# A nanobody on the strands and helix of a HicB-like antitoxin

The surface this nanobody covers on a bacterial HicB-like antitoxin domain combines acidic β-strands, a short loop and one face of a helix. All structures and binding effects described here come from computation, and none from laboratory measurement.

Target: MGKTRAYKVIFEPAEEGGYTVYVPSLPGCISEGDTYEEALANVKEAIKGWIEVSEQFGDEIPQSDVIVDVVEISLSDEQTA

Starting nanobody: QVQLQESGGGLEQAGDSLRLSCAASGLTLSTNAMGWFRQAPGKEREFVAYIARRSSLTYYTNSVKGRFTISRDNAKNTVYLQMNSLKPEDTAVYYCARMGKSGNVYFDGNYDYWGQGTQVTVSS

Residues are numbered sequentially along each chain, without an antibody numbering scheme. The binder's CDR2 sets R53 and R54 against the target's E32 and D34, while its Y50, L57 and Y59 gather around the target's I30. CDR3 makes backbone hydrogen bonds to the target's G28 and I30, then reaches the helix.

## The strand edge and its neighbors

After A33V, R53M, R54A and G103L, the binder is predicted to bind more loosely than the starting design. The swaps remove both arginines that form salt bridges and add bulk at G103, whose backbone bonds to the target's I30. The mutant has no reliable pose, and no single swap can be blamed.

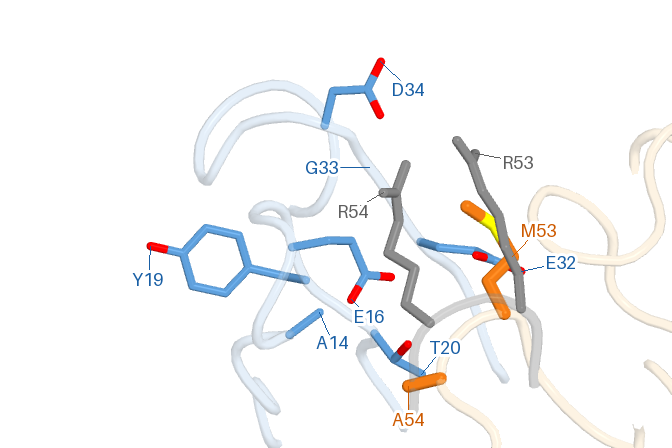
R54A and R53M, overlaid on the earlier pose near target E32 and D34, with old side chains gray, new ones orange and target residues blue. Only one of the repeated predictions is pictured each time, with dashes for its possible hydrogen bonds; the text follows the consensus of the predictions, so the two can differ.

Y50I, Y59K, S102N and G103L together are expected to be detrimental to binding. Two aromatic rings that rest on the target's I30 disappear, and again no dependable pose emerges. Both mutants so far carry G103L, so crowding at the strand edge is a possible, unproven cause.

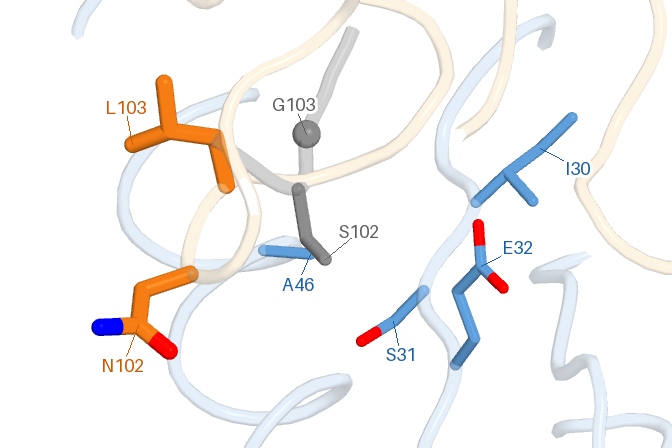
S102N and G103L, overlaid on the earlier pose beside target I30, S31 and E32.

## CDR3 along the helix and loop

F107W is a wash for predicted binding. The phenylalanine touches the target's V53 and F57, whereas tryptophan touches only V53, and the binder's S102 gains a hydrogen bond to the target's E32 backbone. The larger ring seems to offer nothing extra.

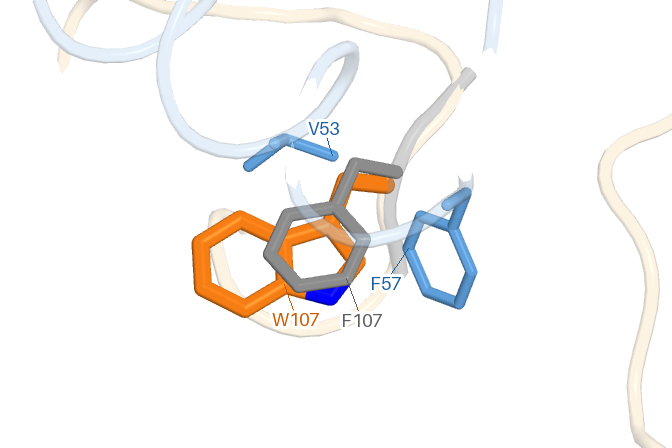
F107W beside target V53 and F57.

With S102Q and V105L, the binder is expected to bind about as before. Glutamine keeps the contact with the target's S31, reaches N42 and bonds to the E32 backbone. Leucine repeats valine's hydrogen bond to G28 and its packing on G28 and I30. The starting design remains the best so far.

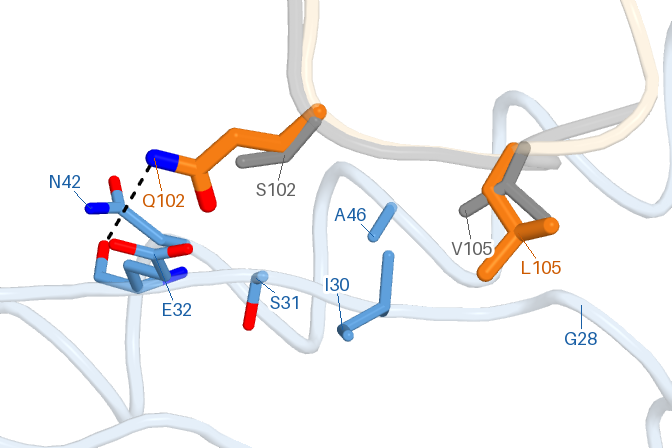
S102Q and V105L among target G28, I30, S31 and N42.

## CDR2 across the sheet

R54S is predicted to be beneficial for binding. Arginine's salt bridges to the target's E32 and D34 give way to hydrogen bonds with E12 and T20 and contact with A14. The binder's A52 also settles on T20, and its S30 bonds to E16. A small residue may let the loop sit closer to the sheet. This mutant becomes the best design so far.

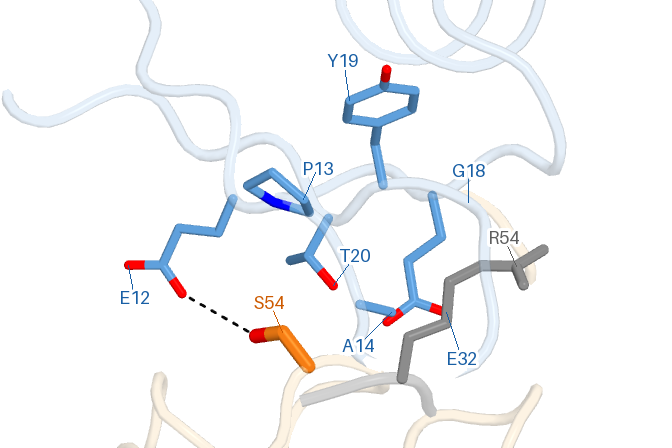
R54S near target E12, A14 and T20.

Adding L57F brings a predicted impairment of binding. The ring covers the same target residues as leucine, Y22 and I30. Although the binder's Y50 and R53 gain polar contacts with E32, its S54 and K101 lose backbone hydrogen bonds, suggesting that the bulk unsettles its surroundings.

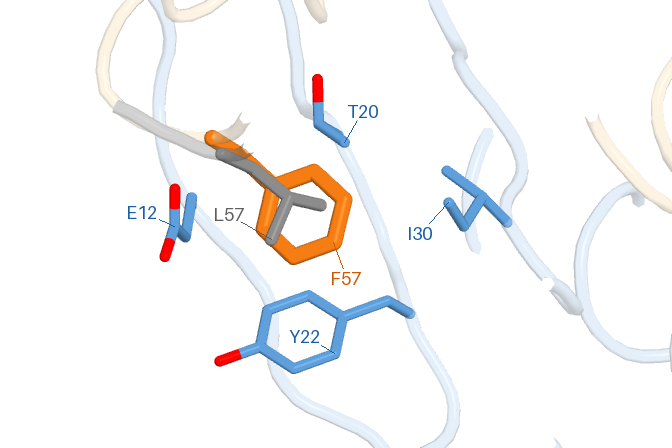
L57F against target Y22 and I30.

## Position 102 between strand and helix

After L57F and S102E together, the binder is predicted to bind about as well as the best design so far. The ring now spreads over the target's E12 and T20 as well as Y22 and I30. Glutamate gives up serine's contacts with N42 and A46 and bonds to the E32 backbone, but lies near that residue's negative charge. Gains and costs may cancel, and the pair is not kept.

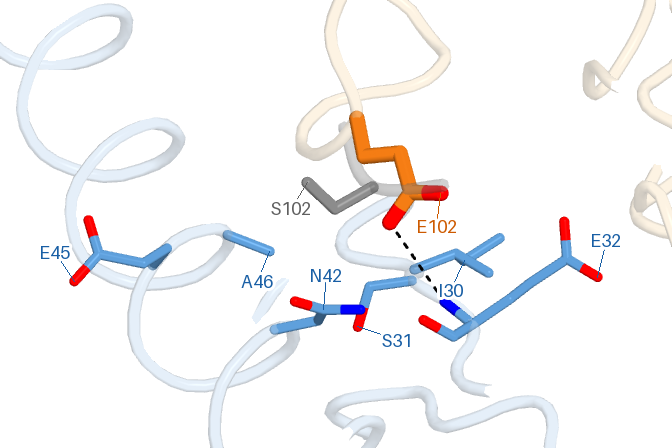
S102E near target S31, E32 and N42.

S102E alone is expected to be very detrimental to binding. Serine fits against the target's S31, N42 and A46, while the glutamate mutant cannot be placed with confidence. Repulsion from nearby acids is plausible, but the previous mutant shows that any such penalty depends on context.

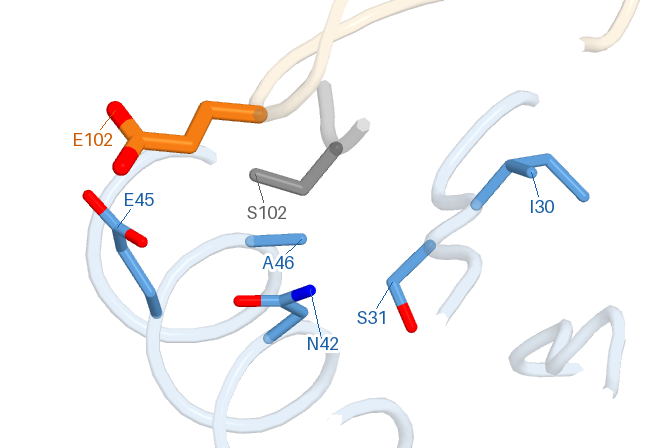
S102E, overlaid on the earlier pose near target S31, N42, E45 and A46.

## Aromatic rings around the loop

Y50W with Y106F gives an improvement in computed binding. Tryptophan keeps tyrosine's place on the target's I30, phenylalanine extends from G28 to P27, and the binder's M99 joins the packing on I30. Better nonpolar coverage may explain the gain, though neither swap is tested alone. Both join R54S in the best design so far.

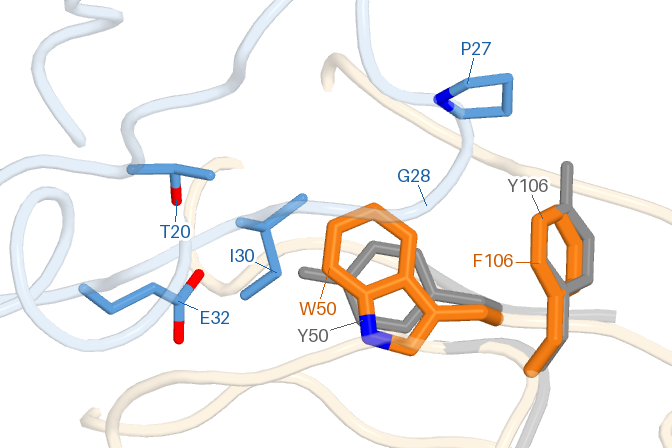
Y106F and Y50W around target P27, G28 and I30.

## The sheet and its approaches

After the reversion S54R, the binder is expected to bind more loosely. Arginine keeps serine's contact with the target's A14 and bonds to the G17 backbone, but recovers no salt bridge. The binder's A33, A52 and R53 lose contacts with E32, T20 and A14 respectively, as though the long side chain displaces its neighbors.

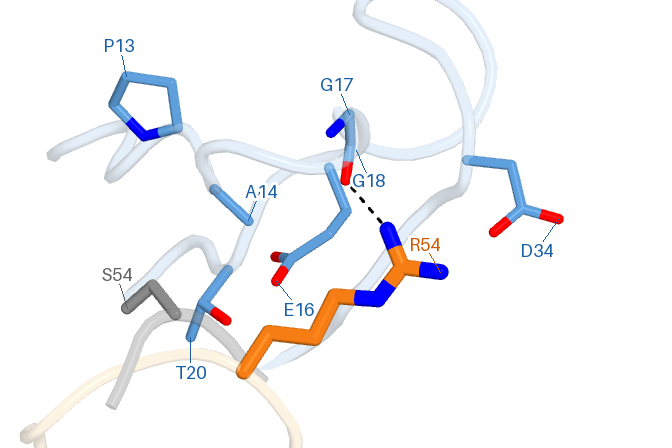
S54R near target A14, G17 and D34.

S30A, A33V, A52Y and G103Y are predicted to harm binding severely. The binder's A33 and G103 make backbone hydrogen bonds to the target, and its A52 rests on T20. Enlarging all three may leave too little room, but without a credible pose this remains an inference.

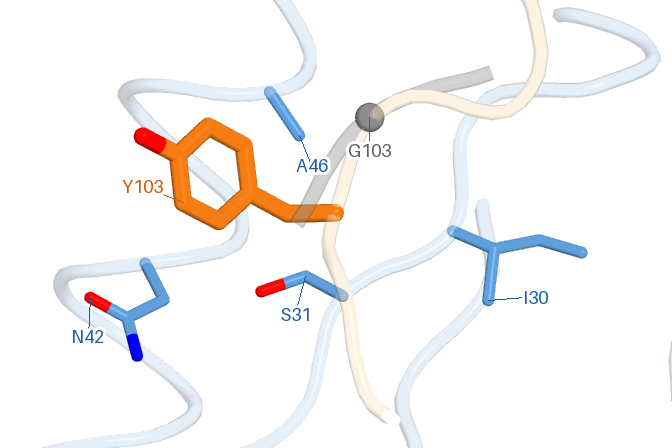
G103Y, drawn beside target I30, S31, N42 and A46.

R53S means a loss of predicted affinity. Arginine packs on the target's A14 and E32, bonds to the G17 and G33 backbones and forms a salt bridge with D34. Serine holds only E32, and the binder's A52 leaves T20. Reach and positive charge both appear useful here.

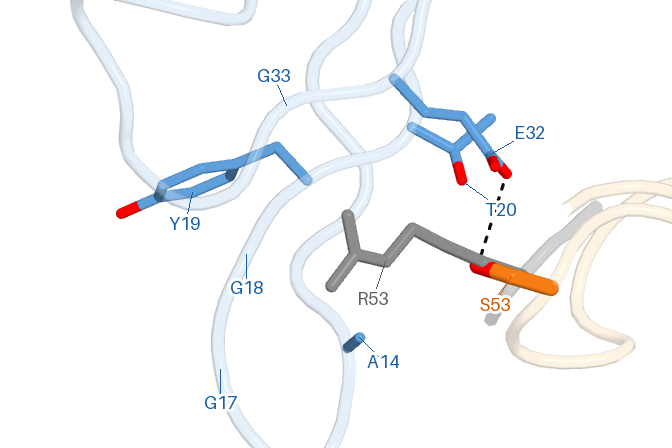
R53S near target A14, G17, E32 and G33.

## Where the loop meets the helix

After A52V, M99F, N104Y and F106D, the binder is predicted to bind far more loosely. The original residues touch the target's T20, I30, W50 and P27–G28, respectively. Three grow bulkier and the fourth becomes charged, and with no trustworthy pose their effects cannot be separated.

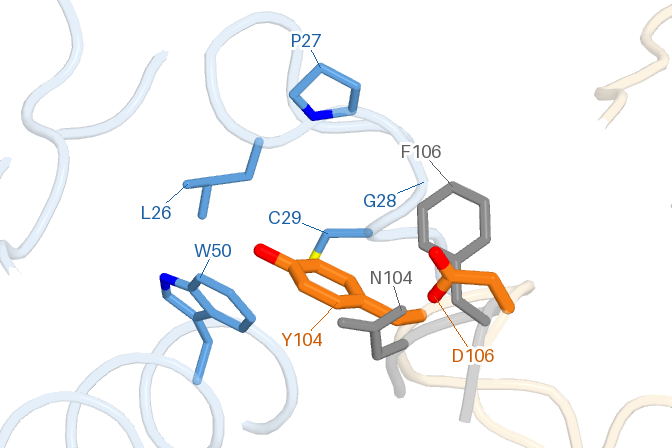
N104Y and F106D, drawn near target P27, G28 and W50.

Y59R with N104Y is expected to be very damaging to binding. The binder's Y59 lies on the target's G28, whereas arginine merely grazes Y22 and I30. The new Y104 touches G28 as well as the target's W50, but the binder's M99 leaves I30. Weakened packing around this loop may be responsible.

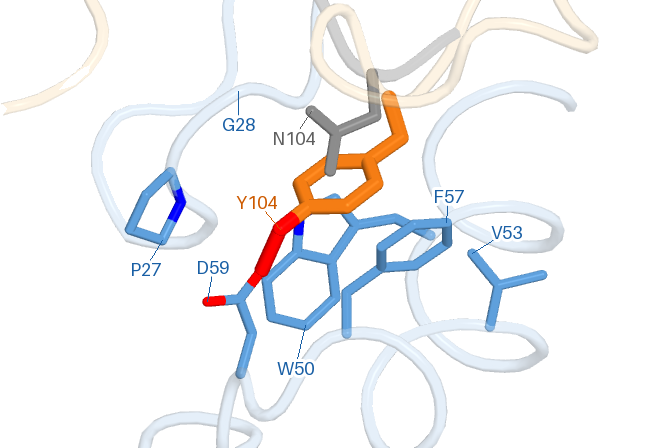
N104Y near target G28 and W50.

## The acidic patch and its flanks

S54R with L57F is a setback for modelled binding. The pose shifts, and arginine, where serine touches just the target's A14, now forms salt bridges with E32 and D34. Phenylalanine extends leucine's Y22 contact to E12, T20 and I30. The binder's A33, A52 and R53 lose the same contacts as with S54R alone, and the richer new interactions apparently fail to compensate.

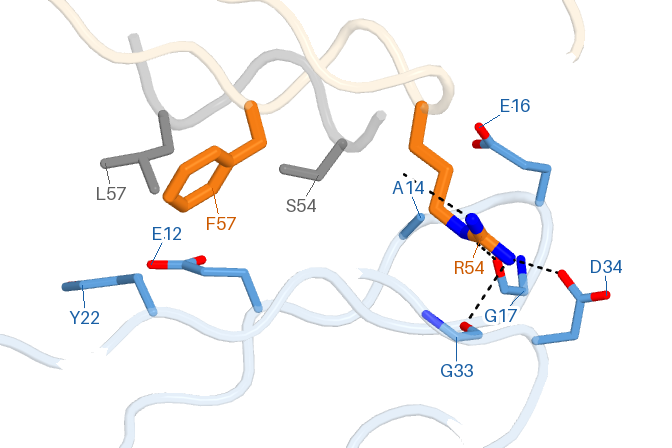
S54R and L57F among target E12, A14, Y22 and D34.

After S54R, L57F, S102E and F106E, the binder is predicted to bind tighter than the best design so far. The pose again shifts, with similar contacts for the binder's R54 and F57 and the same losses nearby. E102 hydrogen-bonds to the target's S31 and trades serine's N42 contact for E45 and A46. E106 only brushes P27 and G28, where phenylalanine packed, while the binder's Y59 bonds to the G28 backbone and N104 rests on G28.

Only the two glutamates distinguish this mutant from the previous one. They may let CDR3 settle into the shifted pose, although the contacts do not reveal how much each contributes. All four swaps are kept.

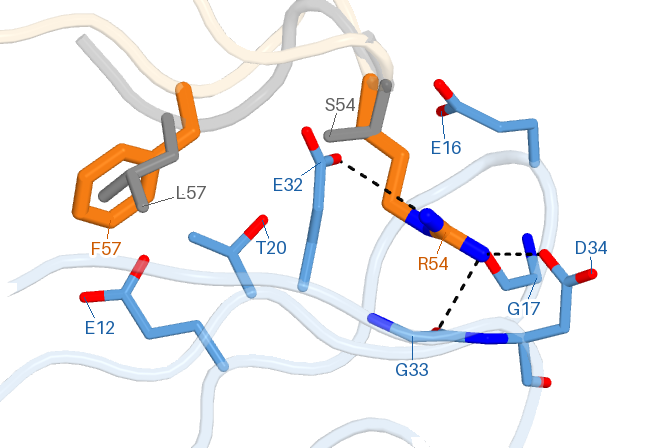
S54R and L57F near target E12, T20, E32 and D34, with the old binder overlaid on the new pose.

## The whole interface

This last mutant is the best overall, with a confidently modelled interface and far better predicted binding than the start. Its net swaps are Y50W, L57F, S102E and Y106E, with arginine restored at 54.

Final nanobody: QVQLQESGGGLEQAGDSLRLSCAASGLTLSTNAMGWFRQAPGKEREFVAWIARRSSFTYYTNSVKGRFTISRDNAKNTVYLQMNSLKPEDTAVYYCARMGKEGNVEFDGNYDYWGQGTQVTVSS

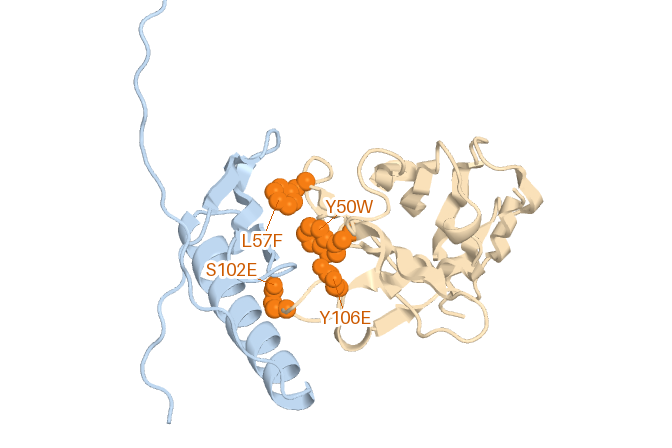
The final complex, with the target pale blue, the binder pale orange and side chains that differ from the start as orange spheres.

The predictions favor positive charge facing the target's E32 and D34, especially the binder's R53. They favor aromatic residues at binder positions 50 and 59 around the target's I30 and G28, an aliphatic residue at 105 with its backbone bonded to G28, and an aromatic at 107 against the helix.

Binder positions 54, 57, 102 and 106 are best chosen together. Serine at 54 with leucine at 57 suits the earlier pose, while arginine and phenylalanine pay off only alongside glutamates at 102 and 106. The predictions discourage shortening R53 or introducing L57F or S102E alone. Bulk at binder positions 33, 52, 103 and 104 also looks risky, although that evidence comes only from combined swaps.